The target here is the PH domain-containing protein from *Enterocloster clostridioformis*, and the site poses a mixed chemical problem. At its centre is a greasy patch: L94, I95, L97 and L98 on one loop, with F41, L114 and F115 close by. Around that patch the surface turns polar, with lysines (K7, K14, K117), acids (D17, D91) and a group of tyrosines (Y9, Y11, Y61). A binder has to bury oily side chains in the middle while satisfying charges and backbone polar groups at the rim.

Structures and outcomes alike come from a structure prediction model; no assay has measured any of them.

Target sequence: MGVEATKQYAYSFKFGDEVEITENMRKNLVGGEEVLAAYKFTKETLGILTNKRIIYRGLLYGQTSPLIGKEIYMYTIPYSSIDFYASEYLDTTLINLLQHFTIWTKGGQQISLLFTKNVDMKKVRLIFANSIM

The starting binder is a 94-residue minibinder. Helix 3 supplies most of its contacts and helix 2 supplies the rest, mainly against the L94–L98 loop.

Starting binder sequence: DSEFAKEMRKTAKKLLKEVKRKAKKNKSMEEFLKLRRKYLIKLAKALKKGFKKAAKKANKKEVKEIDKEMQIIFINFVADLNYVQSEVKNRLNQ

The predicted pose of the binder on its target:
Amino acid sequence: MGVEATKQYAYSFKFGDEVEITENMRKNLVGGEEVLAAYKFTKETLGILTNKRIIYRGLLYGQTSPLIGKEIYMYTIPYSSIDFYASEYLDTTLINLLQHFTIWTKGGQQISLLFTKNVDMKKVRLIFANSIM
Amino acid sequence: DSEFAKEMRKTAKKLLKEVKRKAKKNKSMEEFLKLRRKYLIKLAKALKKGFKKAAKKANKKEVKEIDKEMQIIFINFVADLNYVQSEVKNRLNQ
């Protein structure tokens, strides 16, 4: 009896705009964990970068897979699980419409963090550089 | 929702359907990546043209709102294309 190959999907975390950090964002963090930046795309989403992990609440819609239907999930990706990343890529045709930051986990999962044009990507790059190393 | 946003969401939905239909015929990831770039450019041009037209009739607050709506629509389209890309990759790896 063989194991069939599992389909793999690249996820997009819609981080959106940077927002103020609130006390509610700190609730379920572990000891020594601090929120470094917070982002929102819609009122139903939340993207958080801590000193330990990426946290994303949202739908991964854009998929027809029954595994991810319409349920809102809280995703956590420890920085220790990241194999490598690519910071924003400037495409002159797409300039001023979005910025993105893509990570690849050690298990081969690709995740794109999608930001609006005014997000401070130097801050994002510094958080990842300091947190992975 | 502004009339700009309603029009552009319809355009994005139409373009996504076109990509999905054409992607089924792609025989390599290189072909899909060319299709992806073509449609990213198509939507970007439509958004910028529609934004320019809508901004002429808008006050300063409304311009900021439609600018944000434009970015949201594009971010959603990129996320949808990333999913389609995964579907093509999965099919080609069969």

## Round 1: K48Q and I75Y

Both mutations fall on the binder's contact face. In the starting design, K48 on helix 2 lies along the target's L97, while I75, midway along helix 3, nestles among F41, L98, L114 and T116. The K48Q/I75Y variant is likely to bind the target far less avidly than the starting design, which remains the incumbent. Q48 shifts to I95. Y75 keeps much of the greasy contact and adds hydrogen bonds to the target's backbone, yet N76 loses F41 and V78 loses L114. A plausible reading is that the larger, partly polar tyrosine disturbs its neighbours, though K48Q may share the blame.

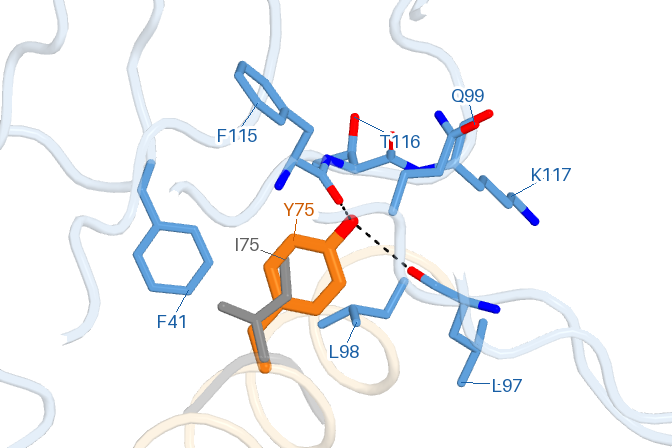
Close-up of I75Y, with target residues F41, L97, L98, Q99, F115, T116 and K117. In every panel, a dashed line is a polar contact in that particular model; the text goes by what most predictions agree on, which may be fewer bonds.

## Round 2: Y83W and S86H

These two positions sit towards the far end of helix 3. Y83 rests on the target's G62; S86 touches Y9 and hydrogen-bonds to the backbone of A10. Predicted affinity for the Y83W/S86H variant goes up, and it becomes the new incumbent. W83 now lies against Q63, and H86 contacts Y9 and A10 while hydrogen-bonding to the backbone of Q8. Both new side chains are larger and aromatic, which may suit this tyrosine-lined edge, but the pair arrived together and neither can claim the gain alone.

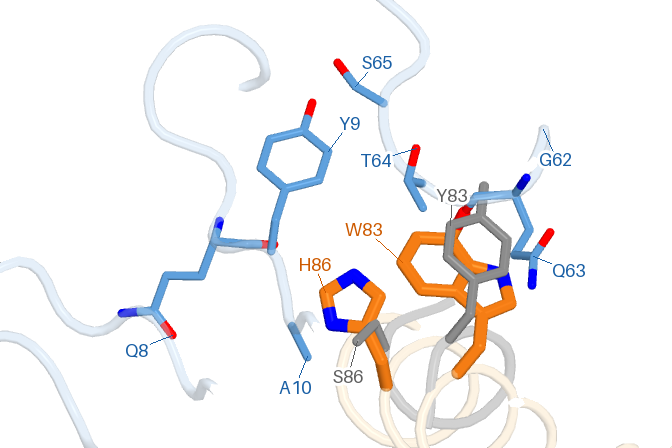
Close-up of Y83W and S86H, with target residues Q8, Y9, A10, G62, Q63, T64 and S65.

## Round 3: I41A and Q71Y

I41, on helix 2, only grazes the target's I95. Q71, on helix 3, rests on K117 and hydrogen-bonds to that residue's backbone. Binding of this binder to the target, given I41A and Q71Y, is predicted to drop sharply, so the incumbent stays. Y71 reaches L97 and still hydrogen-bonds to K117, but no longer to its backbone. Elsewhere, K48 leaves L97 and K68 loses its salt bridge with D17. The bulk of tyrosine may be what unsettles this stretch; I41A, trimming a residue with little contact, looks the less likely cause but isn't excluded.

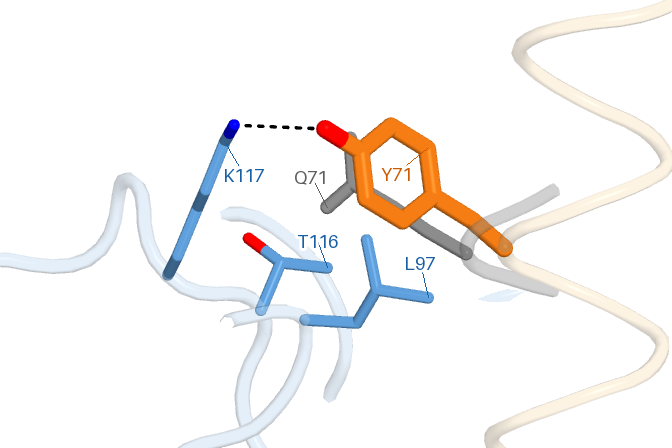
Close-up of Q71Y, with target residues L97, T116 and K117.

## Round 4: I75T and W83Y

I75 still fills the pocket formed by F41, L98, L114 and T116, and W83 sits against Q63. The modelled affinity of the I75T/W83Y variant, set against the incumbent, comes out far behind, and the incumbent is kept. T75 stays near F41, L98 and L114 and picks up K14, while Y83 turns to Y61. The K48 contact with L97 and the K68–D17 salt bridge both disappear. Threonine is smaller and more polar than isoleucine, so it probably fills a greasy pocket less well, though W83Y was changed at the same time.

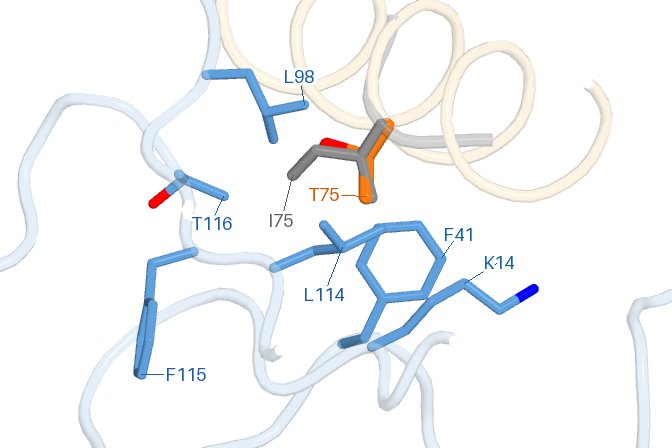
Close-up of I75T, with target residues K14, F41, L98, L114, F115 and T116.

## Round 5: I72F and I75T

I72, one turn before N76 on helix 3, rests on the target's F41, next door to the pocket held by I75. Bearing the I72F and I75T substitutions, the binder is predicted to bind the target much less strongly, and the incumbent survives. The model gives no trustworthy placement for either new side chain, so there are no contacts to interpret. I75T also featured in Round 4's loss, which makes it a suspect, but I72F can't be judged separately.

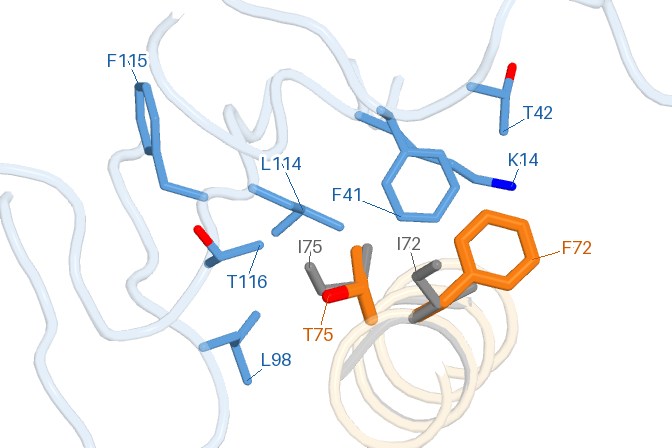
Close-up of I75T and I72F, the variant laid onto the earlier design's pose, with target residues K14, F41, T42, L98, L114, F115 and T116.

## Round 6: K48L and N90P

K48 lies along L97, and N90, near the end of helix 3, just brushes Q8. As long as K48L and N90P are included, the binder is expected to underperform the incumbent, which holds its place. L48 makes only light contact with T93 and L97, and P90 has no lasting contact at all. A44 and F74 also let go of I95. Leucine is greasy like the loop it faces, yet it cannot offer lysine's charge or hydrogen bonding; that may matter here, but the proline is an equally open explanation.

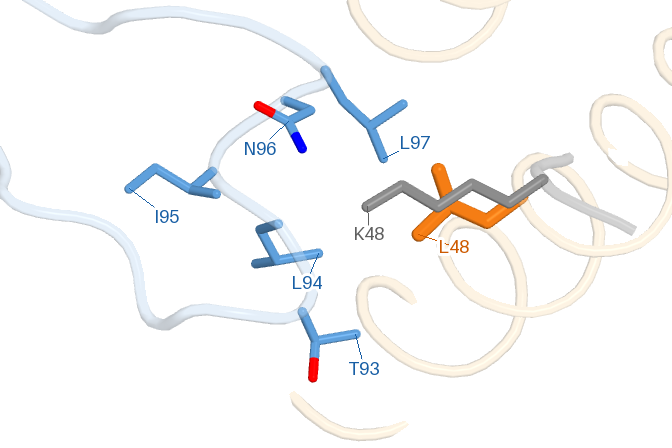
Close-up of K48L, with target residues T93, L94, I95, N96 and L97.

## Round 7: K13R and H86S

K13, on helix 1, has no lasting contact with the target. H86 touches Y9 and A10 and hydrogen-bonds to the backbone of Q8; H86S restores the serine of the starting design. The K13R/H86S variant is likely to bind the target more avidly than the incumbent, and takes over that role. R13 remains clear of the target. S86 is back against Y9 with its hydrogen bond to the backbone of A10, while N90 now reaches K7 and the backbone of Q8, and Q71 gains T116. The smaller serine may leave room for N90, although K13R came in alongside it.

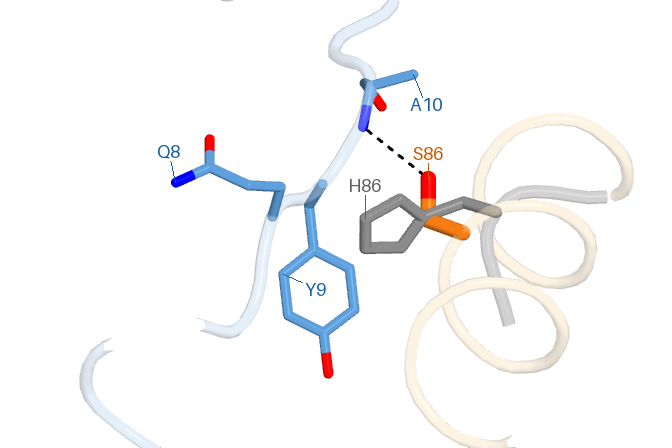
Close-up of H86S, with target residues Q8, Y9 and A10.

## Round 8: K48R and S86P

In the new incumbent K48 hydrogen-bonds to the backbone of L94, and S86 holds Y9 and the backbone of A10. Predicted affinity for the K48R/S86P variant goes down by a wide margin, and the incumbent stands. R48 moves its hydrogen bond to the backbone of T93. P86 touches Q8 and A10 but loses the hydrogen bond, and Q71 loses T116. Proline cannot hydrogen-bond as serine does and fits poorly within a helix, a likely source of trouble, with K48R as a possible contributor.

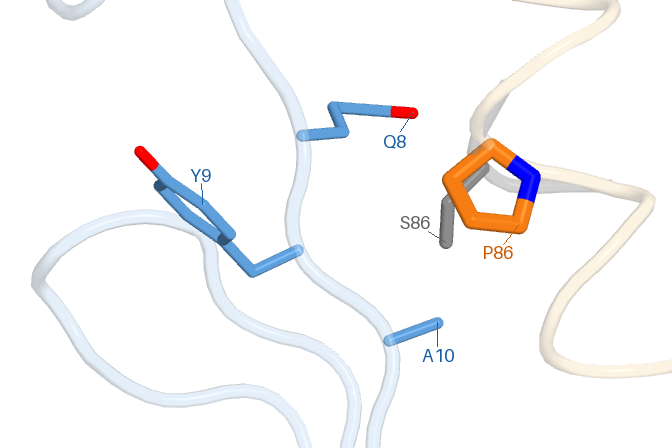
Close-up of S86P, with target residues Q8, Y9 and A10.

## Round 9: A79L and E87D

A79 faces the target from helix 3, skimming S12, K14 and L114; E87 skims Y9. Binding of this binder to the target, given A79L and E87D, is predicted to drop heavily, leaving the incumbent in place. Neither new side chain is placed with confidence, so the contacts explain nothing directly. The simplest inference is that leucine is too large for a spot where alanine already skims the surface, but E87D is not ruled out.

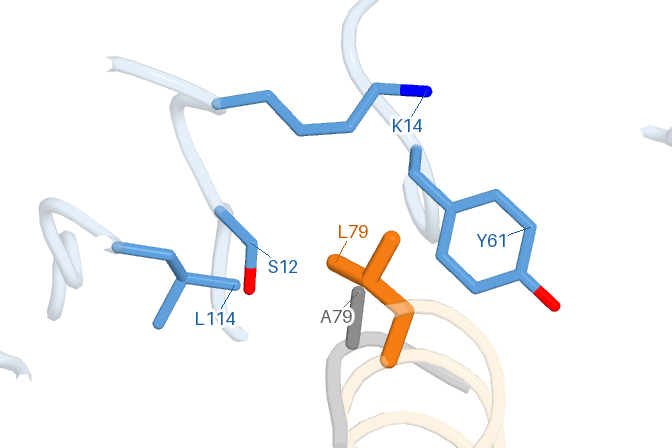
Close-up of A79L, with target residues S12, K14, Y61 and L114.

## Round 10: L40A and W83Y

L40, on helix 2, makes slight contact with I95. W83 now sits among three tyrosines, Y9, Y11 and Y61. The computed affinity of the L40A/W83Y variant, set against the incumbent, comes out about even, so the incumbent is retained. A40 touches I95 as lightly as before. Y83 keeps Y9 and Y61, swaps Y11 for Q63, and nearby residues gain contacts with T64 and K14 as V78 loses L114. Tyrosine is aromatic too, which may be why it stands in for tryptophan so easily.

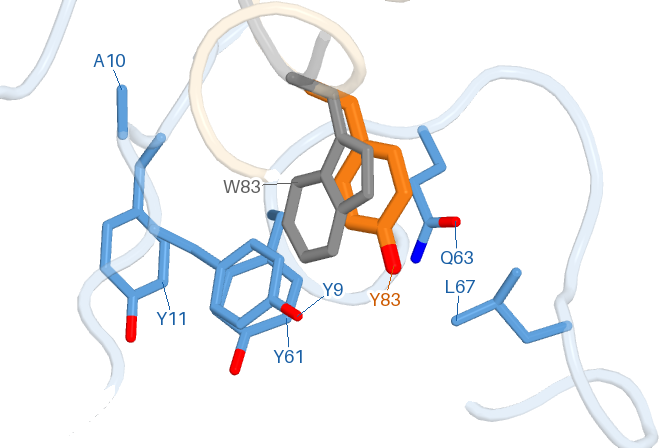
Close-up of W83Y, with target residues Y9, A10, Y11, Y61, Q63 and L67.

## Round 11: K48R and Q71P

K48 hydrogen-bonds to the backbone of L94; Q71 rests on T116 and K117 and hydrogen-bonds to the backbone of K117. Bearing the K48R and Q71P substitutions, the binder is predicted to bind the target much less strongly, and the incumbent is unchanged. R48 lies against L94 without the hydrogen bond, and P71 merely skims L97 and T116. D67 and K68 lose their salt bridges, and M70 loses L97. Those losses cluster around residue 71, consistent with proline disrupting the helix there, though K48R is also present.

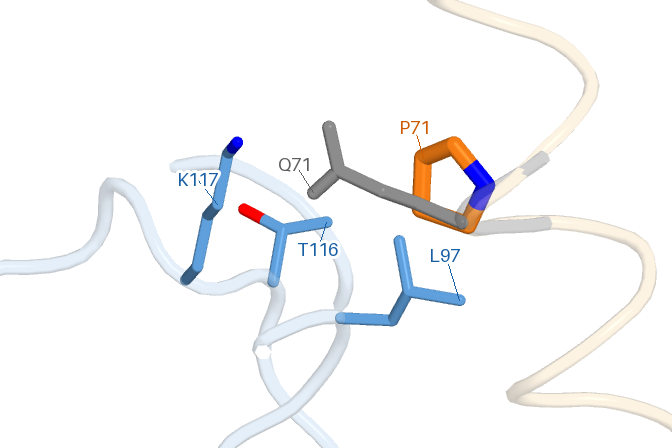
Close-up of Q71P, with target residues L97, T116 and K117.

## Round 12: Q71M and A79E

Q71 has the same contacts with T116 and K117, and A79 still skims S12, K14 and L114. As long as Q71M and A79E are included, the binder is expected to underperform the incumbent, which carries on. M71 stays against T116 and K117 but gives up the backbone hydrogen bond. E79 gains a salt bridge with K14 and contacts with S12 and Y61, and D80 also reaches Y61. The added contacts evidently don't compensate; the hydrogen bond methionine cannot make is one candidate reason.

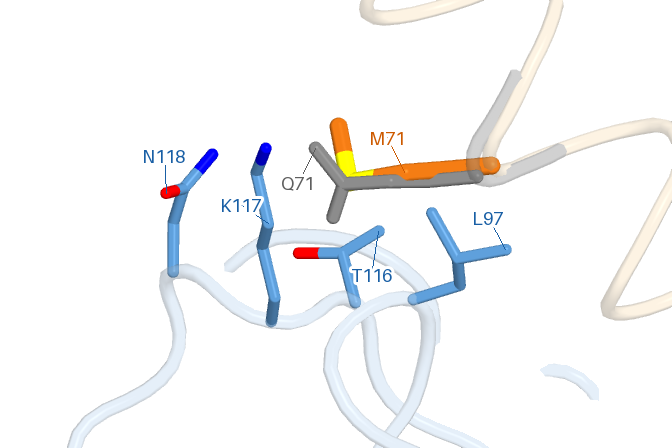
Close-up of Q71M, with target residues L97, T116, K117 and N118.

## Round 13: R37K and I75V

R37, on helix 2, is only loosely near D91, while I75 sits among K14, F41, L98, L114 and T116. The R37K/I75V variant is likely to bind the target less avidly than the incumbent, which stays. K37 has no lasting contact, and V75 keeps every partner except T116. Valine is just as greasy but slightly smaller, so a less complete fill of the pocket is a reasonable guess, with R37K a possible partner in the loss.

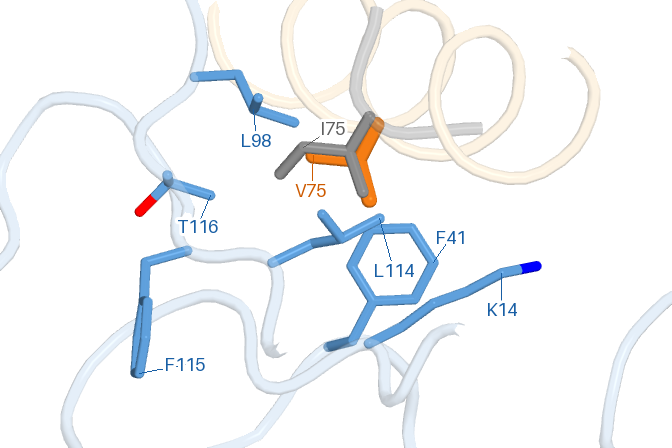
Close-up of I75V, with target residues K14, F41, L98, L114, F115 and T116.

## Round 14: A44R and I75V

A44, on helix 2, lies against I95; I75 is in its usual pocket. Predicted affinity for the A44R/I75V variant goes down steeply, and the incumbent is kept. V75 again loses only T116. R44 reaches T93 and L97 and hydrogen-bonds to the backbone of T93, while L40 and F74 gain L94. Despite the extra contacts, a long, charged side chain probably sits awkwardly beside this greasy loop, though I75V may account for part of the drop.

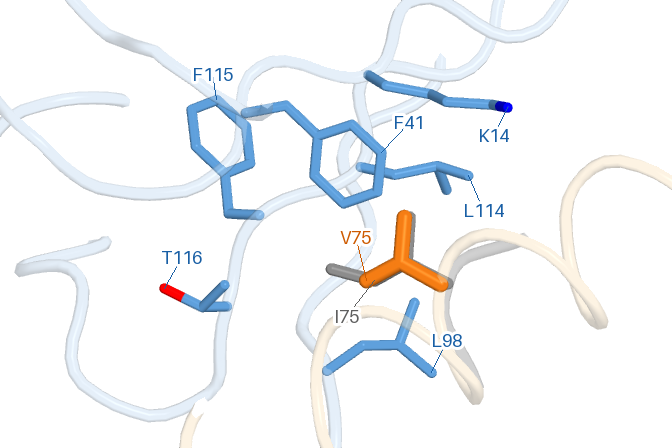
Close-up of I75V, with target residues K14, F41, L98, L114, F115 and T116.

## Round 15: A44G and D67N

A44 touches I95, and D67, early in helix 3, forms a salt bridge with K117. Binding of this binder to the target, given A44G and D67N, is predicted to stay about level, and the incumbent continues. G44 only skims L97, and N67, lacking the negative charge, has no lasting contact. L47 gains L97, N76 gains T64 and A79 gains G62, which may offset what is lost.

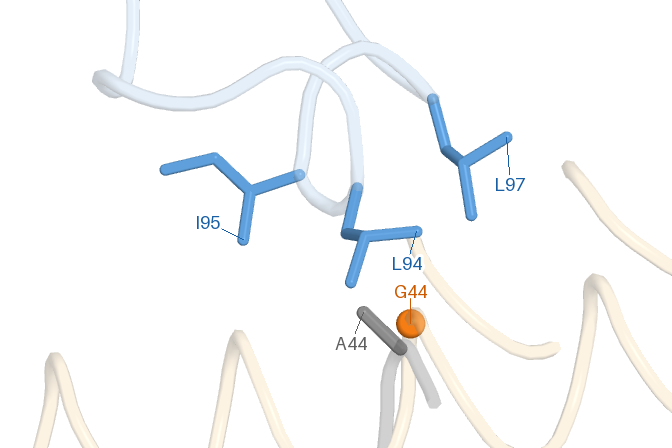
Close-up of A44G, with target residues L94, I95 and L97.

## Round 16: M70T and A79N

M70, on helix 3, lies against L97, and A79 skims S12, K14 and L114. The modelled affinity of the M70T/A79N variant, set against the incumbent, comes out far behind, so the incumbent remains. T70 hardly meets L97, while N79 makes firmer contact with S12 and K14. Swapping methionine for a shorter, more polar residue likely weakens the grip on L97, but the asparagine may also do harm.

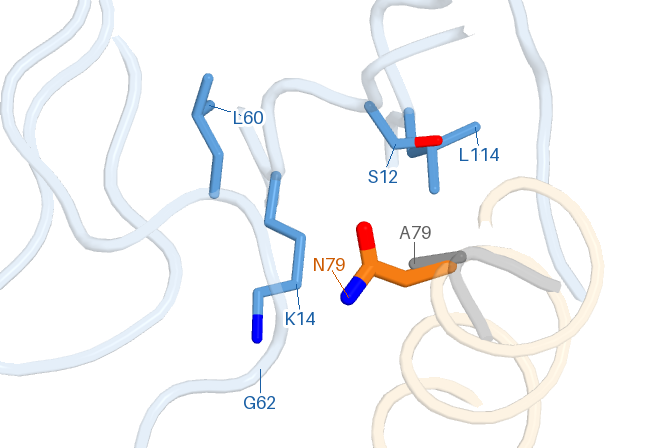
Close-up of A79N, with target residues S12, K14, L60, G62 and L114.

## The best design and what the target wants

The overall best is the Round 7 design. It differs from the start only by K13R and Y83W, and is predicted to bind far better.

Final binder sequence: DSEFAKEMRKTARKLLKEVKRKAKKNKSMEEFLKLRRKYLIKLAKALKKGFKKAAKKANKKEVKEIDKEMQIIFINFVADLNWVQSEVKNRLNQ

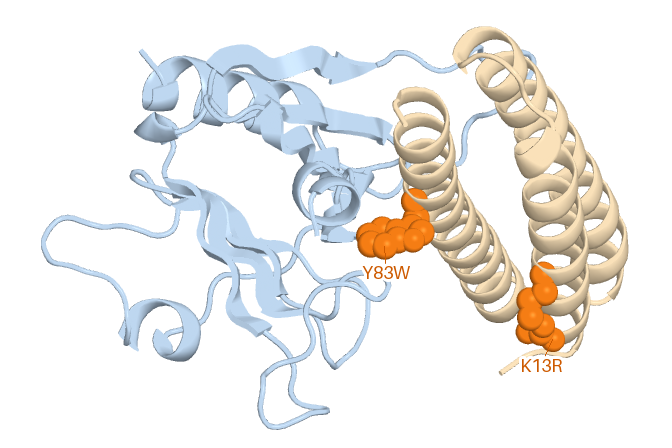
The whole final complex, with the target in pale blue, the binder in pale orange and the side chains that differ from the start as orange spheres.

The predictions favor a greasy core on helix 3. Position 75 gives the most consistent signal: tyrosine, threonine and valine all appear in losing variants, so isoleucine is the one to keep, facing F41, L98 and L114. M70, meeting L97, also looks worth keeping greasy, on thinner evidence.

Position 71 favors a polar side chain that can hydrogen-bond to the backbone of K117. Tyrosine, proline and methionine all lose that bond, and all appear in losing variants. At position 48 lysine is the safe choice, since glutamine, leucine and arginine never accompany a gain, though their partners cloud each case.

Near the target's tyrosines, position 83 wants an aromatic, and tryptophan and tyrosine look similar. Position 86 suits a small serine, which hydrogen-bonds to the backbone of A10; histidine appeared in one improved design, but proline is best avoided. Position 79 seems to want to stay small, as leucine, glutamate and asparagine all coincide with losses.

Some positions look forgiving: L40A and A44G each appear in a variant that holds level, as does D67N, despite its lost salt bridge. A44R does not share that tolerance. The broader caution is that new contacts alone are a poor guide, since several losing variants gained them. Because every round paired two mutations, testing them singly would be the best way to firm up these lessons.